# Designing a minibinder for the surface of MraZ

The surface that this binder covers on MraZ, a transcriptional regulator from Pseudomonadota, is made mostly of helices and loops, where nonpolar side chains lie among charged ones. The binder is a helical miniprotein of 81 residues.

Target sequence: MFRGEFSLTIDSKGRLAVPSRYRERLSEACGGKLVTTISLMNRCLCVYPFPQWQTLEDELKVLPALDRKAQSISHLLIGHASECDMDSHGRILVPQKLRKFAGLDKHVSMVGMVHRFELWDEAAWASTRDTLLGQVPDLLDEPSEALSSLVL

Starting binder: SEEEEKARFRANILLQIFQYLLKDARKGDEEAIEDMEEVLEIAKERGKKNPIFKRLYEVLKKIYDKFLKKKAAKEGKKGNQ

Predicted complex (target, then binder):
Amino acid sequence: MFRGEFSLTIDSKGRLAVPSRYRERLSEACGGKLVTTISLMNRCLCVYPFPQWQTLEDELKVLPALDRKAQSISHLLIGHASECDMDSHGRILVPQKLRKFAGLDKHVSMVGMVHRFELWDEAAWASTRDTLLGQVPDLLDEPSEALSSLVL
Amino acid sequence: SEEEEKARFRANILLQIFQYLLKDARKGDEEAIEDMEEVLEIAKERGKKNPIFKRLYEVLKKIYDKFLKKKAAKEGKKGNQ
Repeated sequence: MFRGEFSLTIDSKGRLAVPSRYRERLSEACGGKLVTTISLMNRCLCVYPFPQWQTLEDELKVLPALDRKAQSISHLLIGHASECDMDSHGRILVPQKLRKFAGLDKHVSMVGMVHRFELWDEAAWASTRDTLLGQVPDLLDEPSEALSSLVL
Repeated sequence: SEEEEKARFRANILLQIFQYLLKDARKGDEEAIEDMEEVLEIAKERGKKNPIFKRLYEVLKKIYDKFLKKKAAKEGKKGNQ
């Protein structure tokens, strides 16, 4: 569903325009109903169409309820979740607490991740991308969990 | 198909959870290790009926086996012969 990256601007109230390519897909898939939460692995935000969010919630239910780590994952993802439905102008509102978590400033990179898209501070994304590109030779030289992740 | 894409997304969710747990497991967190084993079992059971989850199990098992090998190597350094 979501591929590529876009350089965007977020305003002082936390509004950003979803690229027109994504707007059509979101309208068809979920009527613009979105959920935003934190990333477990990076200092960025993950934005899910509501059906994908429901699937994520269902997967979290299979984790042991009494296990402290499983509860921590659920508290992090669900506890930071915020509905951010796309408005009639194709904009979403990112709450201040989530912007603070991801360090979102005026310049934002939106990165497509197939079933979701991510919101990064533009400088932070550039740095992460450069680090990942520098790691490609090392990934090829070692048996790598990262390469296993890229296969999926 | 839509069903295949949903299964791929569900598999990717389990993979991300597993990788998150692996970070704590490498620090010796036994609860994280137990949770990794639960994710493995879920993938294995689902893999009996769905090839996407069978592939997920194979990927997770390789990651887990590498983790166990490294953990055993550290324990072997505690004065094993």

Nothing here is measured: the structures are computed, and every statement about binding is inferred from them. All mutations are in the binder. Each mutant is built on and compared with the template, the best design so far.

## Helix 1 and the target surface beneath it

Binder Phe9 rests against target Tyr48, Gln52, Thr55 and His115. Binder Arg8 grazes that same histidine, and Arg55, in helix 3, has no lasting target contact. What do R8Y, F9Y and R55V do together?

Prediction: Predicted binding is weaker, so the starting design remains the template. Tyr9 hydrogen-bonds to the backbone of target Gln52 but loses contact with target Tyr48, while Tyr8 and Val55 form no steady contacts. This mutant alone cannot show which mutation is responsible.

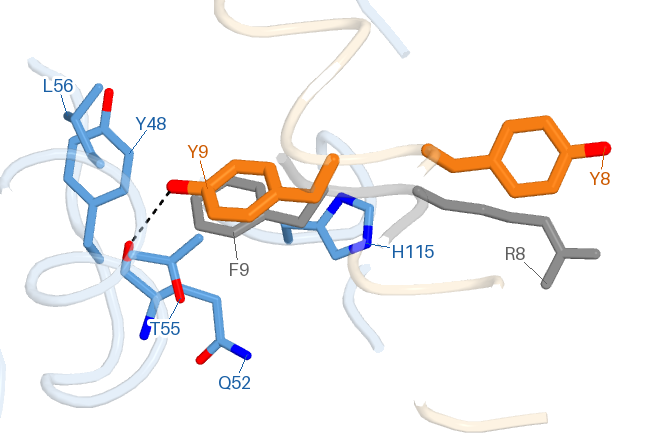
F9Y and R8Y near target Tyr48, Gln52, Thr55 and His115, with old side chains in gray, new ones in orange and target residues in blue. Throughout, dashed lines are the polar contacts of just the one model drawn; the text follows the consensus of the predictions, so the two can differ.

Binder Ile13, in helix 1, lies against target Leu56 and Glu59. How does I13Y fare?

Prediction: The mutant ranks far lower and is discarded. It cannot be placed reliably on the target, so its contacts are unknown. A plausible reason is that a space suited to isoleucine cannot hold a larger ring with a polar tip.

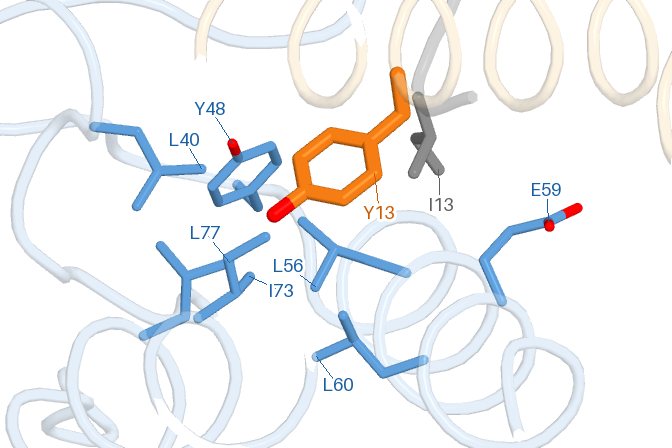
I13Y among target residues including Leu56, Glu59, Leu60 and Ile73.

## Helix 2, the target's Asp67 loop and neighboring sites

Binder Lys23, in helix 1, touches target Met41. In helix 2, Glu34 sits near the like charge of target Asp67, and Glu38 has no steady partner. What follows from K23R, E34I and E38H?

Prediction: Predicted affinity is higher, and this mutant becomes the template. Arg23 keeps the contact with target Met41 and adds a hydrogen bond to its backbone. His38 meets target Pro64, while Ile34 makes no lasting contact. The new contacts and reduced charge repulsion could all contribute, but their effects cannot be separated.

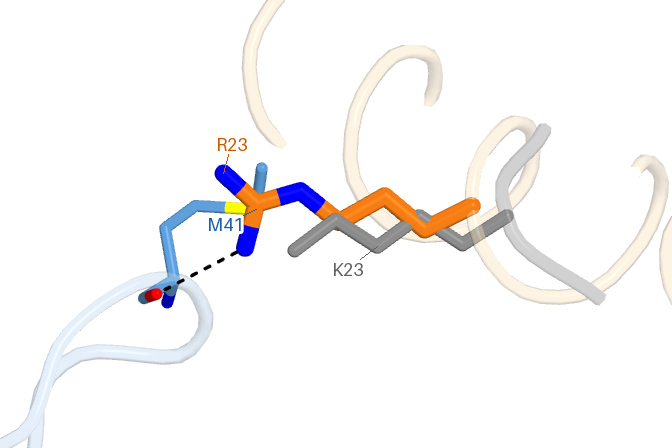
K23R beside target Met41.

Binder Asp35, in helix 2, hydrogen-bonds to the backbone of target Ala70 and presses against target Asp67, another acid. What is the effect of D35A?

Prediction: The mutation is predicted to be advantageous and is carried forward. Ala35 only brushes target Asp67 and Lys69. Elsewhere, binder Glu31 gains a salt bridge to target Arg68, and binder Leu14 and His38 reach target Glu59 and Asp67, respectively. Relieving the repulsion between acids probably outweighs the lost hydrogen bond.

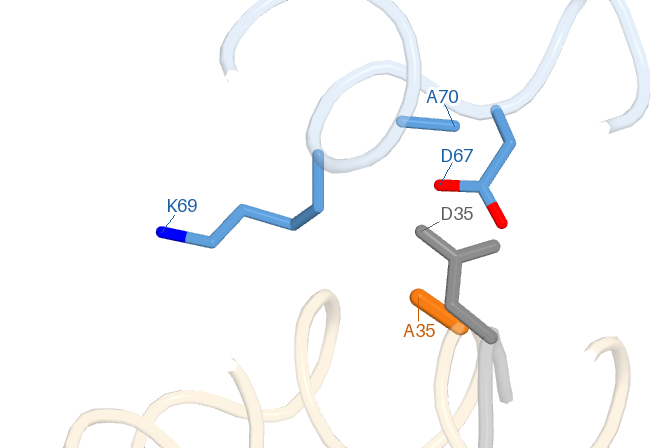
D35A with target Asp67, Lys69 and Ala70.

Binder Glu37, also in helix 2, makes no steady contact with the target. Does reversing its charge with E37R matter?

Prediction: Predicted binding is about the same, and the template is kept. Arg37 finds no partner either, and the contacts just gained by binder Leu14 and His38 lapse. Charge on this helix seems to matter mainly where it comes close to the target.

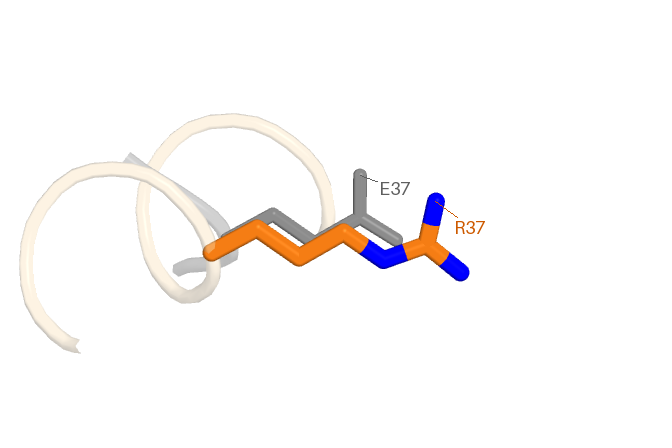
E37R, with no target residue near enough to be drawn.

Back in helix 1, binder Phe9 still touches target Tyr48, Gln52, Thr55 and His115. What does F9Y do alone?

Prediction: It is predicted to be tolerated, but is not adopted. Tyr9 again trades target Tyr48 for a hydrogen bond to the backbone of target Gln52. Binder Glu5, Lys6 and Leu14 lose contacts, while Ala35 settles against target Lys69. The first mutant's setback may therefore stem from R8Y, R55V or the combination, although the template has since changed.

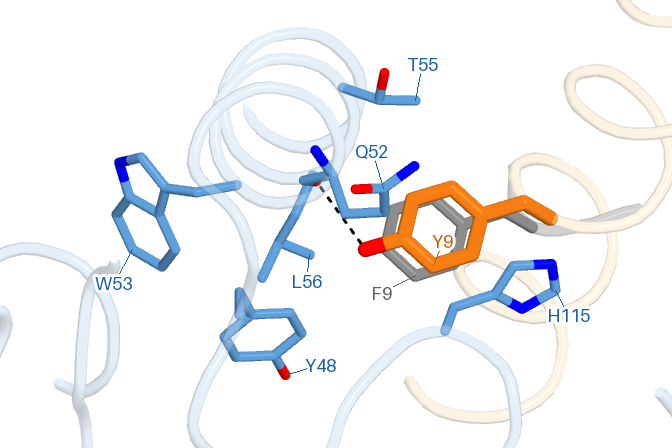
F9Y with target residues including Tyr48, Gln52, Thr55 and His115.

Binder Ala35 makes only glancing contact with target Asp67 and Lys69. What happens with A35L?

Prediction: Predicted binding is stronger, and Leu35 joins the template. It nestles against target Pro64, Lys69 and Ala70, although binder Ile17, Glu31 and His38 give up some contacts. Leucine likely fills space that alanine leaves open, without restoring aspartate's unfavorable charge.

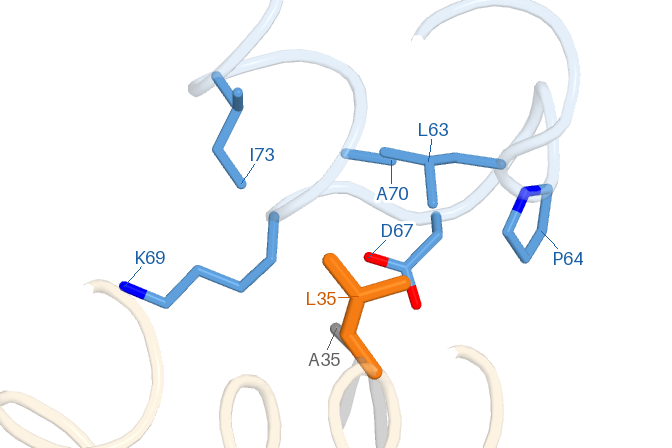
A35L among target residues including Pro64, Asp67, Lys69 and Ala70.

## Helix 3 and the target's C-terminal region

Binder Ile52, in helix 3, lightly touches target Leu150. How does I52H compare?

Prediction: The mutant ranks level with the template, which stays. His52 has no stable target contact, and a backbone hydrogen bond appears between binder Glu5 and target His115. The isoleucine's light touch probably contributes little.

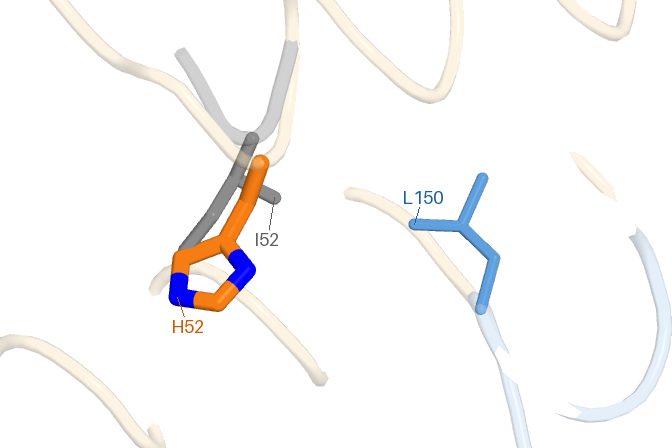
I52H near target Leu150.

Binder Val59 sits against target Ala146, Leu147 and Leu150, a nonpolar patch. What does shortening it with V59A do?

Prediction: Predicted affinity is essentially unchanged, and the template keeps valine. Ala59 retains only target Leu147, suggesting that full coverage of this patch is dispensable.

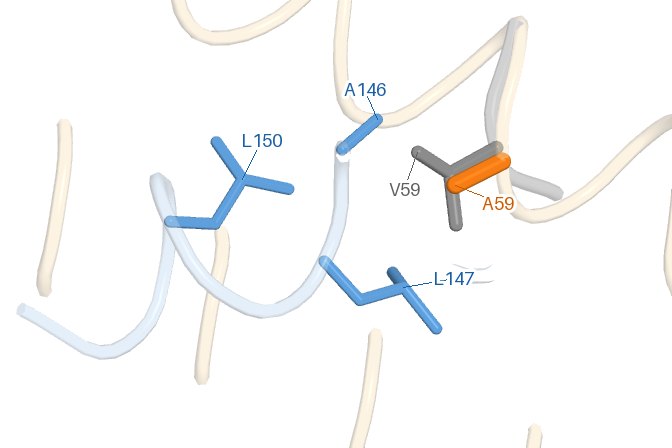
V59A facing target Ala146, Leu147 and Leu150.

Binder Val59 covers that same patch, Glu31 in helix 2 forms a salt bridge with target Arg68, and Arg8 in helix 1 now lacks a steady contact. What comes of R8K, E31Q and V59E?

Prediction: The combination is predicted to be damaging and is dropped. Lys8 grazes target Leu150, Gln31 only skims target Arg68 and Lys69, and Glu59 keeps just target Leu147. Losing the salt bridge and putting a charge on a nonpolar patch are both plausible causes, but neither is tested alone.

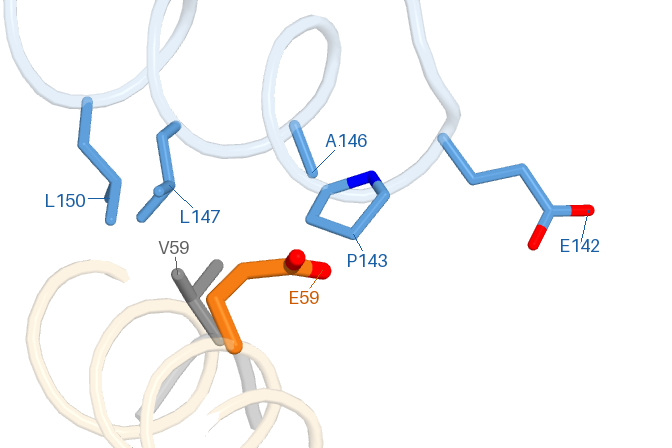
V59E with target residues including Glu142, Ala146, Leu147 and Leu150.

## Along the faces of helices 1 and 2

In helix 1, binder Gln16 brushes target Met41 and Arg116, and binder Leu21 leans on target Lys69 and Ile73. Val39, in helix 2, just reaches target Leu63. How do Q16K, L21P and V39Q fare together?

Prediction: Predicted binding is far weaker, and the template stands. No reliable bound arrangement emerges, so contacts cannot explain the result. Proline may disrupt helix 1, Lys16 may repel target Arg116, and Gln39 may disturb nonpolar packing.

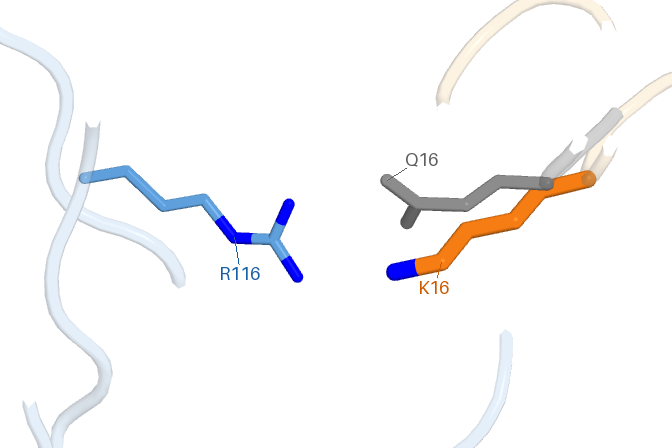
Q16K beside target Arg116.

Binder Arg46, in helix 2, forms a salt bridge with target Glu59. What is the effect of R46Y?

Prediction: The ranking hardly moves, so arginine is retained. Tyr46 hydrogen-bonds to the same glutamate, which may compensate for the lost charge pair.

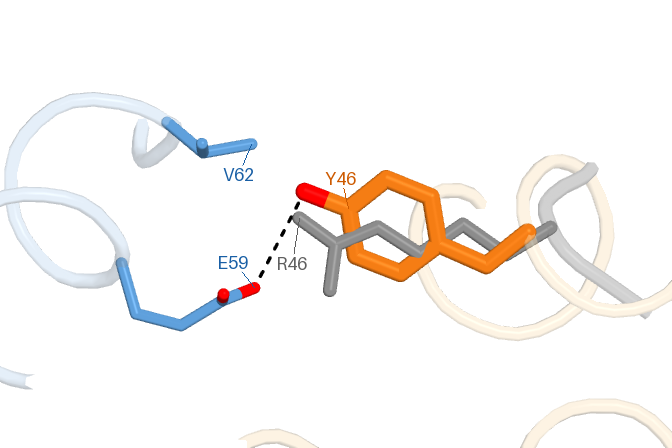
R46Y with target Glu59 and Val62.

The ring of binder Phe9 contacts target Tyr48, Gln52, Thr55 and His115. What happens when F9M replaces it with a flexible chain?

Prediction: Predicted affinity is similar, and the template is unchanged. Met9 reaches the same residues, while binder Arg8 and Arg55 pick up target Leu152 and Leu150, respectively. This site apparently accepts nonpolar bulk without requiring a ring.

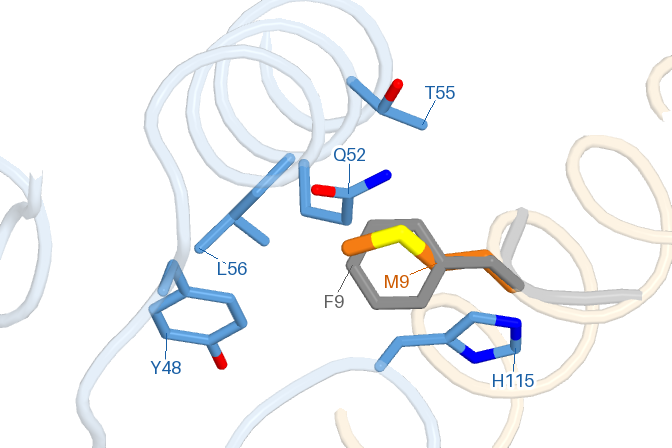
F9M with target Tyr48, Gln52, Thr55, Leu56 and His115.

Binder Ile42, in helix 2, rests on target Val62. How does I42T rank?

Prediction: It ranks about the same and is not kept. The smaller, more polar Thr42 scarcely reaches that valine, and binder Glu5 gains a backbone hydrogen bond with target His115. Close packing here seems to be of minor importance.

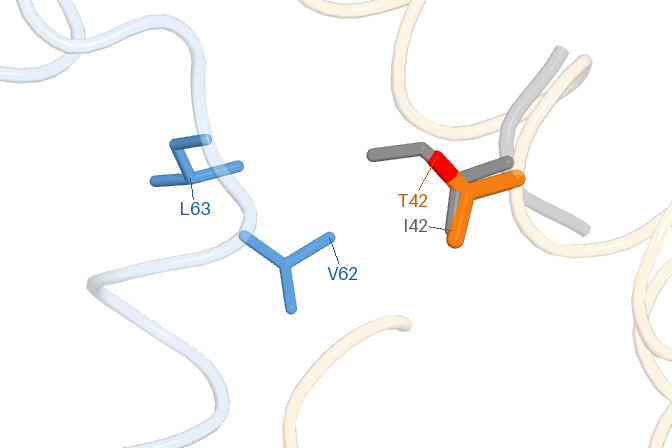
I42T next to target Val62 and Leu63.

## Around the rim of the interface

Binder Lys62, in helix 3, has no lasting target contact. What does K62W do?

Prediction: The mutation is predicted to be tolerated, with no gain, so lysine stays. Trp62 reaches target Leu147, but extra contact with this patch appears to add little.

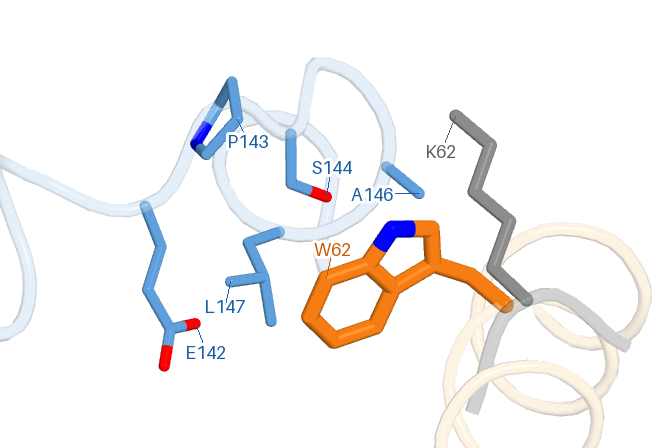
K62W near target residues including Pro143, Ala146 and Leu147.

Binder Glu5, early in helix 1, grazes target His115. What follows from E5H?

Prediction: Predicted binding holds steady, as does the template. His5 lies against the target histidine and hydrogen-bonds to it. These added contacts do not explain the flat result.

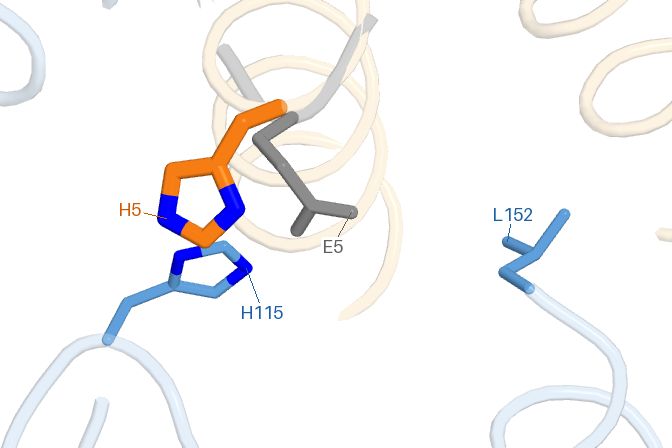
E5H with target His115 and Leu152.

Binder Asp29, in the loop after helix 1, forms a salt bridge with target Lys69. Does lengthening it with D29E matter?

Prediction: The mutant ranks alongside the template and does not replace it. Glu29 keeps the salt bridge, presumably because the flexible lysine accommodates either acid.

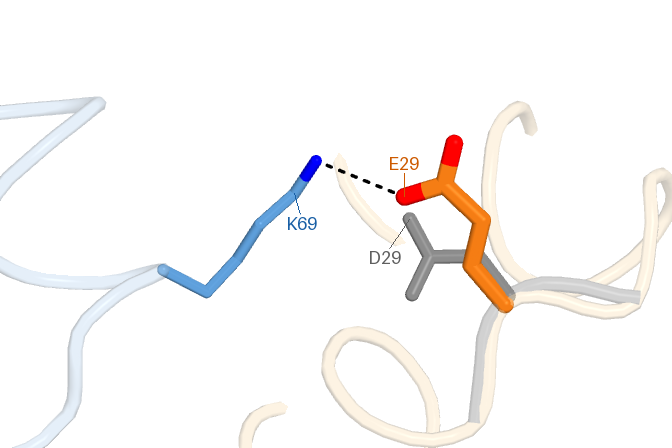
D29E beside target Lys69.

## The whole interface

The best design is the template that emerges from A35L. Relative to the start it carries K23R, E34I, D35L and E38H. It ranks far higher than the starting design, and its interface is modelled with confidence.

Final binder: SEEEEKARFRANILLQIFQYLLRDARKGDEEAIILMEHVLEIAKERGKKNPIFKRLYEVLKKIYDKFLKKKAAKEGKKGNQ

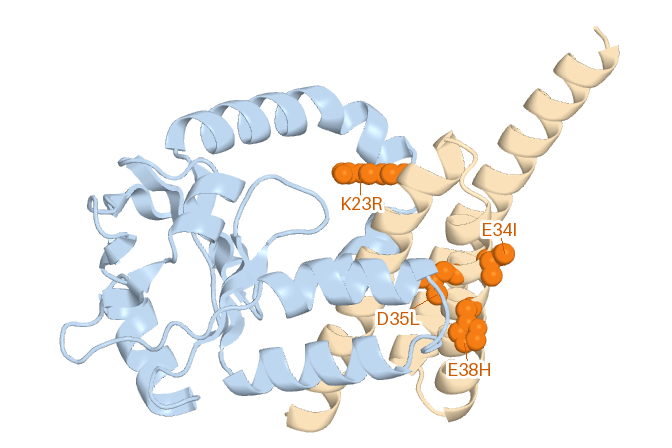
The final complex, with the target in pale blue, the binder in pale orange and side chains that differ from the start as orange spheres.

On helix 1, the predictions favor nonpolar side chains against the target surface around Thr55 and Leu56. Binder position 9 accepts phenylalanine, methionine or tyrosine, whereas position 13 strongly prefers isoleucine to tyrosine. Binder Tyr20 and Leu21 cover target Ile73, and binder Arg23 engages target Met41.

On helix 2, the clearest preference is at binder position 35, beside the target's Asp67 loop: leucine ranks above alanine, and alanine above aspartate. Around this patch, the modelled interface pairs opposite charges. Binder Asp24 and Asp29 meet target Lys69, binder Glu31 meets target Arg68, and binder Arg10 and Arg46 meet target Glu59, although tyrosine also serves at position 46. Helix 3 offers Leu56 and Val59 to the target's nonpolar C-terminal patch and tolerates each single mutation tried there.

The predictions argue against an acid facing target Asp67 and a bulky ring at binder position 13. More tentatively, because the evidence comes from combined mutations, they also discourage proline within helix 1, loss of the salt bridge to target Arg68, and an acid at binder position 59.